Scientist: The binder covers a surface of loops and adjoining helices on a bacterial response regulator transcription factor.

Target: MNVLLVDDSEILRNHLMTILAEMENVTIVGESIDTESAIRDIKKKRPDLMILDIRIPGEGGIHVLKTAKEKYPDMRVIIYTDYPYPQYQTKCIELGADYFFDKSTETEKMIDKIRQLAWETGAR

Starting binder, our first template: PSPAEIRRIKLRALKQQILNSMTKLGSPDFKSGEGFKTLDKYAEVLLDRGITAEDLAKMTAEEFKAFLEKIKRIVAEEDAAQ

This is the structural model for those sequences.
């Protein structure tokens, strides 16, 4: 399962890479730090899963989500953010986000979901 | 909880309430990188002035609109001073 990380925090990306490196059938194909690079990397890398923060430089992660789902509707998108407010969550779900997790309280739930998705991909 | 964790919780509550109150006004959401920075800055200004999420929640839409213009002016004056 090819995974793109989209977050402007190097510390967070390094932490996720360490955790995901322990998973079978998970490959991190890129890291994007802003809106423009995320849209470019989605097209170039064609990930199966994108882990996406909505607070990134440029037009923001909600714009990335919209673009990704419009162009690549089969791409799975996990929103992983410090801004878990209903206004954003509702919008992300409307735009086709597959999952939404709070960085402060739901990291383990997100990791479990990624492991499950990798299992489903690897079992094929 | 540590003083840093308490500050984080208070800032999160303020940002939530700013968004709730902005929604009542039909105002622009904070979806861009600059929009998120603006939301963060508003919450920090309010916290530093001792204003709580409950204080904002008690405001009418007109009170919040007037208060928001005051916060925008404070932020603009701080930016001009730098």
């Amino acid at each position: 399962m090819n995974v793109l990380l989209v977050d402007d925090s190097e510390i967070l990306r390094n932490h996720l890479m360490t955790i995901l490196a322990e998973m079978e059938n998970v490959t991190i194909v890129g890291e994007s730090i802003d809106t423009e690079s995320a849209i470019r990397d989605i097209k170039k890398k064609r990930p199966d899963l994108m882990i996406l923060d909505i607070r990134i430089p440029g037009e923001g992660g909600i714009h990335v989500l919209k673009t990704a789902k419009e162009k690549y509707p089969d791409m799975r998108v996990i929103i992983y953010t410090d801004y878990p407010y209903p206004q954003y969550q509702t919008k992300c779900i409307e735009l086709g986000a597959d999952y939404f997790f709070d960085k402060s309280t739901e990291t383990e739930k997100m990791i479990d979901k990624i492991r499950q998705l990798a299992w489903e991909t690897g079992a094929r | 909880p540590s003083p840093a964790e308490i500050r984080r919780i208070k800032l999160r509550a303020l940002k939530q309430q700013i968004l709730n109150s902005m929604t009542k006004l039909g105002s622009p959401d904070f979806k861009s990188g600059e929009g998120f920075k603006t939301l963060d800055k508003y919450a920090e200004v309010l916290l530093d002035r001792g204003i709580t999420a409950e204080d904002l929640a008690k405001m009418t839409a007109e009170e919040f609109k007037a208060f928001l213009e005051k916060i925008k002016r404070i932020v603009a004056e701080e930016d001009a001073a730098q």

What holds them together?

Colleague: Two binder helices and their connecting loop cover the target's Y83, Y85 and Y88, between its I54–I62 stretch and its acidic D82 and D102. All structures and binding effects here come from prediction, not laboratory measurement.

Scientist: In the binder's first helix, K15 rests on the target's Y85, and L19 on Y85 and Y88. Judge K15→S/L19→I: does binding drop?

Colleague: Yes, predicted binding drops sharply, with no reliable pose. Serine's shortness and isoleucine's branching may both leave Y85 poorly covered.

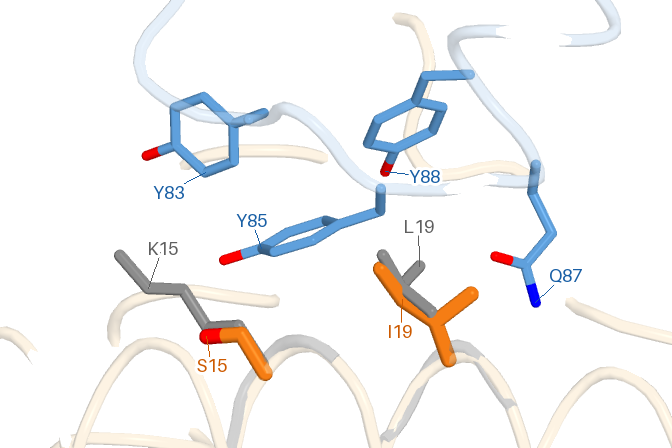
K15→S/L19→I near the target's Y85 and Y88, with old side chains gray, new ones orange and target residues blue. Only one of the repeated predictions is pictured each time, with dashes for its possible hydrogen bonds; the text follows the consensus of the predictions, so the two can differ.

Scientist: G33, in the second helix, makes a backbone hydrogen bond to the target's G58; A61, in the fourth, has no lasting contact. What's the verdict on G33→Y/A61→P?

Colleague: Favourable: predicted binding improves, making this the template. Y33 keeps that bond and lies against the target's R55, I56 and P57, while binder Q16 gains a hydrogen bond to Q87 and S32 leaves E59. The ring plausibly helps by covering more loop, though P61, still making no contact, could contribute.

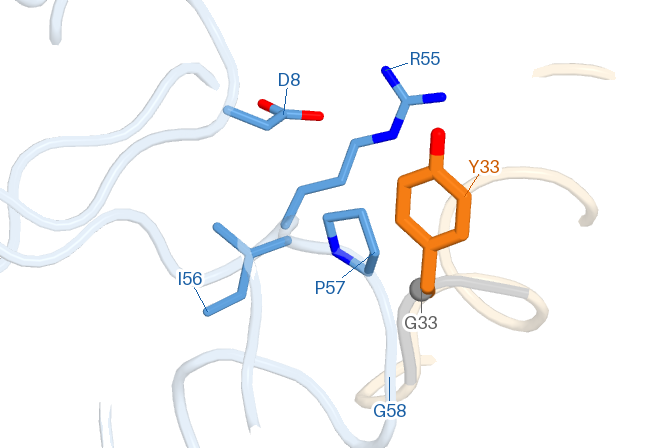
G33→Y beside the target's R55, I56, P57 and G58.

Scientist: Q16 touches the target's Y85 and bonds to Q87; L19 lies on Y85 and Y88. Is Q16→E/L19→K a gain or a loss?

Colleague: Seemingly a large loss, with no dependable pose predicted. Burying new charges against those rings is probably costly.

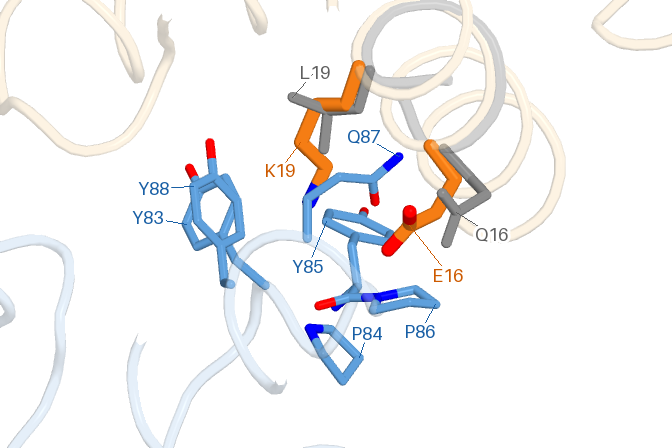
Q16→E/L19→K, laid onto the earlier pose, near the target's Y85, Q87 and Y88.

Scientist: R12, in the first helix, touches the target's P84, forms a salt bridge with D102, and hydrogen-bonds to S104 and D82's backbone. Q16 meets Y85 and Q87. Should R12→Q/Q16→L be avoided?

Colleague: Yes, modelled binding plunges and the placement becomes uncertain. Glutamine lacks the charge for the salt bridge, and leucine's side chain cannot hydrogen-bond.

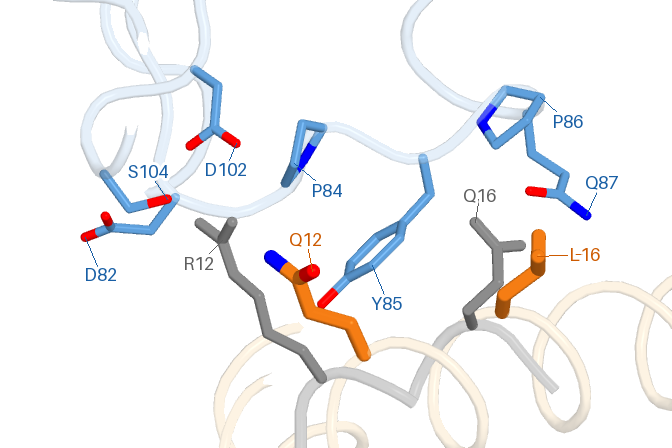
R12→Q/Q16→L near the target's D82, Q87, D102 and S104.

Scientist: In the second helix, F36 contacts the target's I54, R55, Y83 and Y88; D40 pairs with R55 and bonds to Y83. Summarise the consequence of F36→W/D40→L.

Colleague: Greatly reduced binding is predicted, without a convincing pose. Tryptophan may crowd the site, while leucine forfeits both polar links.

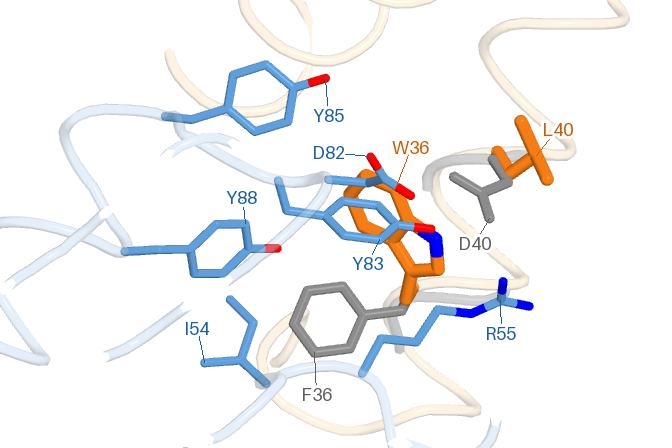
F36→W/D40→L, laid onto the earlier pose, near the target's I54, R55, Y83 and Y88.

Scientist: K31, in the connecting loop, touches the target's I62 and similarly charged K91. F36 meets I54, R55, Y83 and Y88. What happens with K31→F/F36→I?

Colleague: Predicted binding goes up, and this becomes the template. F31 nestles against the target's I62, Y88 and K91, and I36 keeps the same four partners. Binder L19 also reaches Q87, and L39 reaches Y88. Replacing charge repulsion with aromatic packing likely helps, though the two mutations aren't separated.

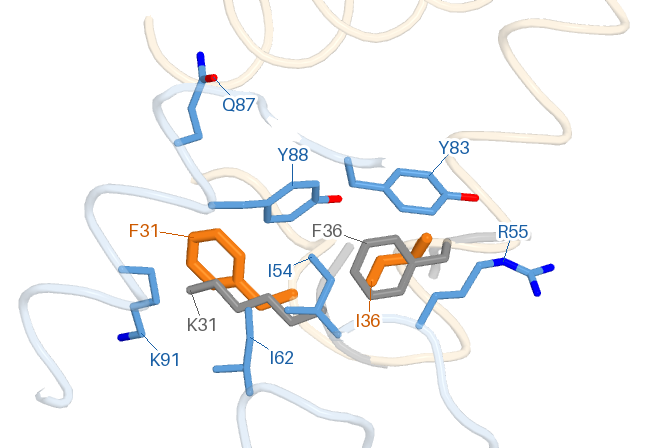
K31→F/F36→I among the target's I54, R55, I62, Y88 and K91.

Scientist: R12 engages the target's D82, P84, Y85, D102 and S104, and I36 has those four partners. Judge R12→K/I36→F: does binding drop?

Colleague: Yes, in the prediction. F36 keeps its partners and binder L39 gains Y83, but K12 retains only the target's Y85 and the D102 salt bridge. Charge alone may not replace arginine's several hydrogen-bond donors.

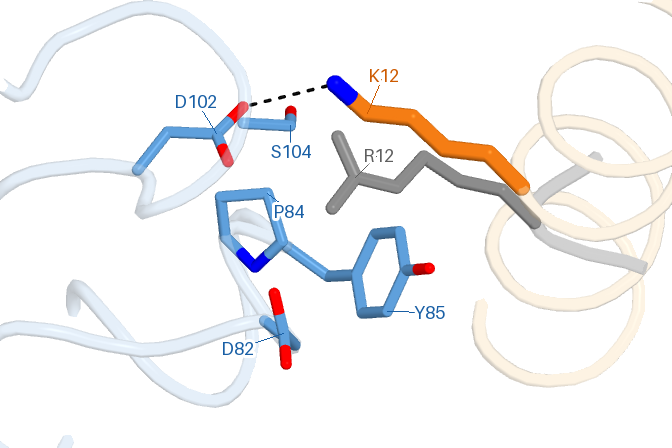
R12→K near the target's D82, D102 and S104.

Scientist: The backbone of loop residue F30 bonds to the target's Y88; D40 holds R55 and Y83. Your verdict on F30→W/D40→P?

Colleague: Unfavourable: much weaker predicted binding and no settled pose. Proline removes the acid and may distort the helix, while tryptophan could shift the loop.

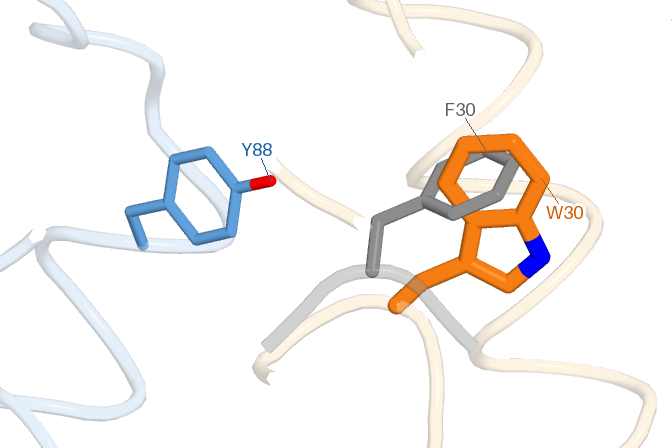
F30→W beside the target's Y88.

Scientist: Q16 meets the target's Y85 and Q87; L19 touches both, plus Y88. Is Q16→K/L19→A a gain or a loss?

Colleague: A heavy predicted loss, with no trustworthy placement. Alanine probably leaves a gap over the tyrosines, and lysine may not reproduce glutamine's hydrogen bond.

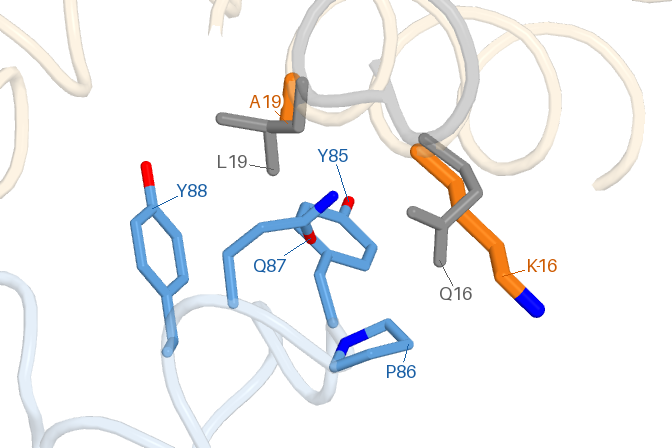
Q16→K/L19→A near the target's Y85, Q87 and Y88.

Scientist: L19 and the second helix's L39 both lean on the target's Y88. Should L19→I/L39→K be avoided?

Colleague: Yes, computed binding falls steeply. I19 keeps the target's Y85 and Q87 but loses Y88, which K39 only grazes. That ring seems to need close nonpolar cover.

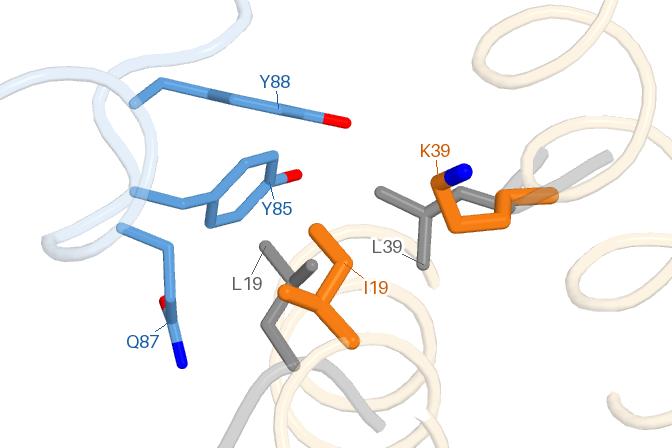
L19→I/L39→K near the target's Y85, Q87 and Y88.

Scientist: N20, in the first helix, hydrogen-bonds to the target's Q87; Y33 covers R55, I56 and P57. Summarise N20→S/Y33→L.

Colleague: Much reduced predicted binding. Binder F31 picks up the target's Q87, but S20 hardly reaches it, and L33 packs only against P57. Both replacements look too small.

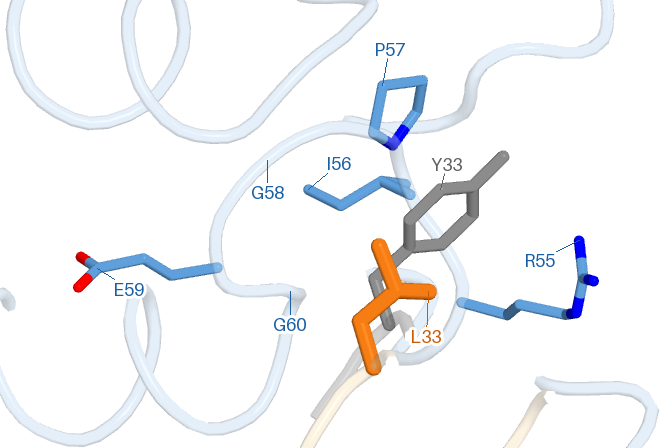
Y33→L beside the target's R55, I56 and P57.

Scientist: N20 bonds to the target's Q87, and I36 sits among I54, R55, Y83 and Y88. What happens with N20→H/I36→D?

Colleague: Binding likely goes far down, and no clear pose emerges. Even with R55 nearby, aspartate seems ill suited to such nonpolar surroundings; histidine may also miss the bond.

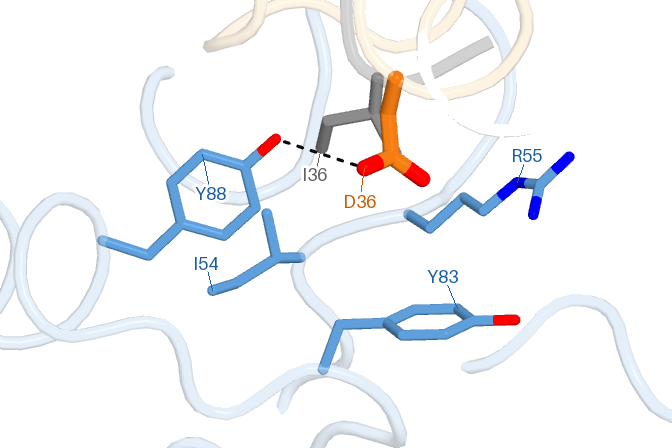
I36→D near the target's I54, R55, Y83 and Y88.

Scientist: Again N20 holds the target's Q87, and Y33 its R55–P57 stretch. Judge N20→Q/Y33→S: does binding drop?

Colleague: Yes, markedly, as modelled. Q20 only brushes the target's Q87, although binder F31 gains that contact. S33 bonds to I56's backbone but loses the ring's packing. Position 20 may need precise geometry, since longer and shorter replacements both miss the bond.

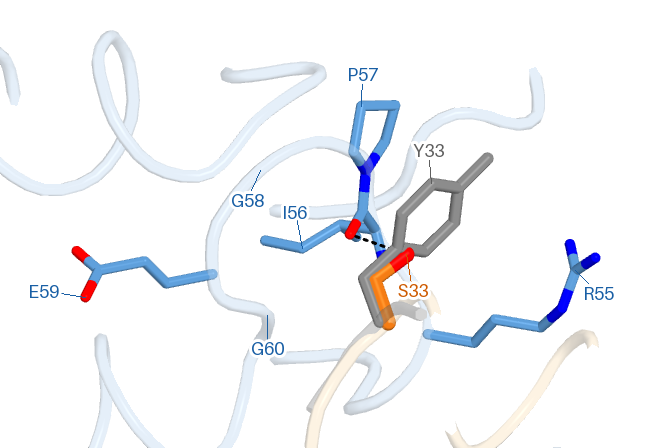
Y33→S beside the target's R55, I56 and P57.

Scientist: S21 and M22, in the first helix, make no lasting target contact. What's the verdict on S21→N/M22→S?

Colleague: Favourable: predicted binding improves, giving a new template. Neither new residue engages the target, though binder F31 gains Q87. The contacts don't clearly explain the gain.

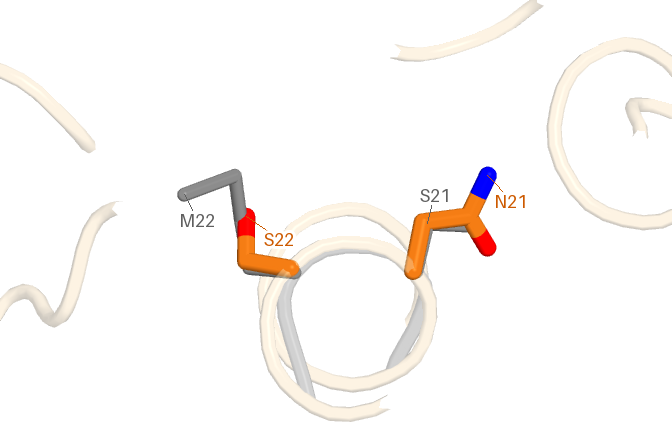
S21→N/M22→S, with no target residue close enough to draw.

Scientist: R12 pairs with the target's D82 and D102, and Y33 covers R55–P57. Is R12→Y/Y33→D a gain or a loss?

Colleague: Seemingly a severe loss, with no credible pose predicted. Tyrosine cannot form the salt bridges, and aspartate offers little packing surface.

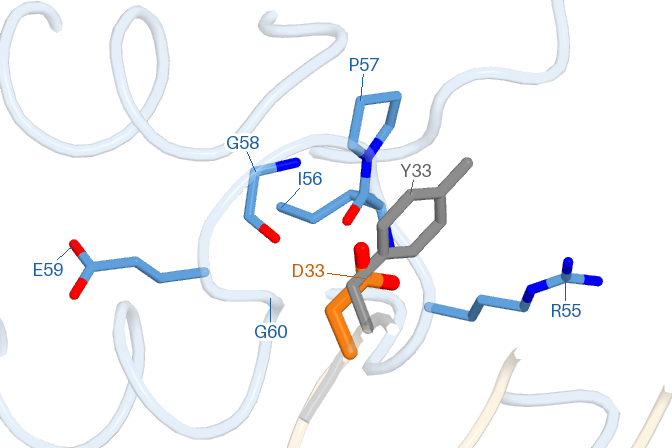
Y33→D near the target's R55, I56 and P57.

Scientist: P28, in the loop, and E44, in the second helix, have no persistent target contact. Should P28→D/E44→D be avoided?

Colleague: Yes, predicted binding drops. D28 just skims the target's K91, and D44 stays clear. Binder Q16 gains P86, but R12 loses its bond to D82's backbone. Perhaps losing proline's rigidity shifts the fit.

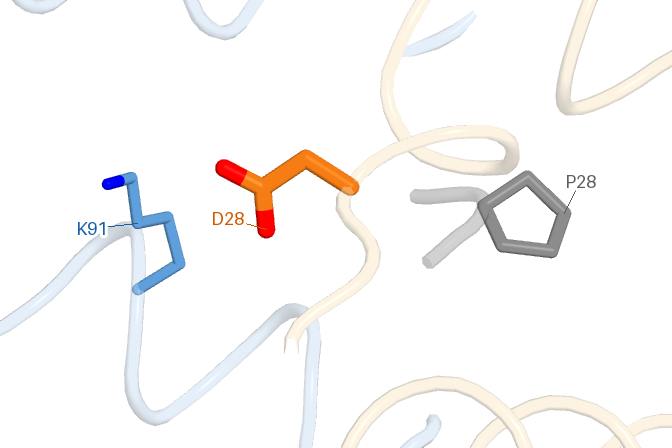
P28→D near the target's K91, with the old binder laid onto the new pose.

Scientist: Which design comes out best?

Colleague: The one carrying S21→N/M22→S/K31→F/G33→Y/F36→I/A61→P. Its predicted binding is far better than the start's, with a confidently modelled interface.

Final binder: PSPAEIRRIKLRALKQQILNNSTKLGSPDFFSYEGIKTLDKYAEVLLDRGITAEDLAKMTPEEFKAFLEKIKRIVAEEDAAQ

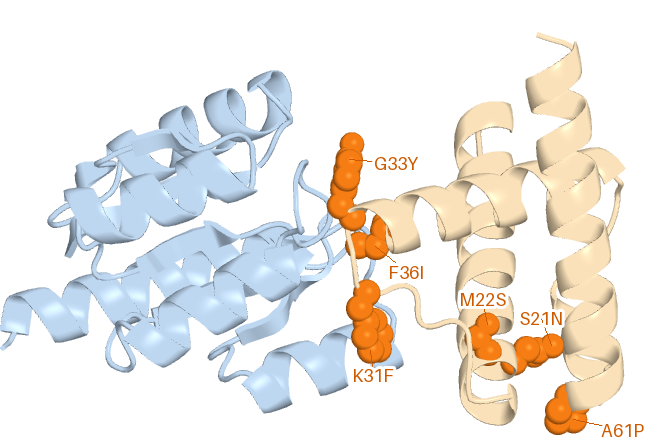
The final complex, target pale blue and binder pale orange, with side chains that differ from the start as orange spheres.

Scientist: So what does this target want?

Colleague: The predictions favor nonpolar cover for its tyrosines: leucine at binder positions 19 and 39, isoleucine or phenylalanine at 36, and K15 lying along the target's Y85. Aromatics suit binder position 31, against the target's I62, Y88 and K91, and position 33, against R55–P57.

Around that core, they favor arginine at 12 for the target's D82, D102 and S104, glutamine at 16 and asparagine at 20 for Q87, and aspartate at 40 for R55 and Y83. Binder F30's backbone holds the target's Y88.

They argue against charges at 19, 36 or 39, replacing the ring at 33 with something smaller, and disturbing those polar links. Since mutations came in pairs, each single-position preference remains an inference.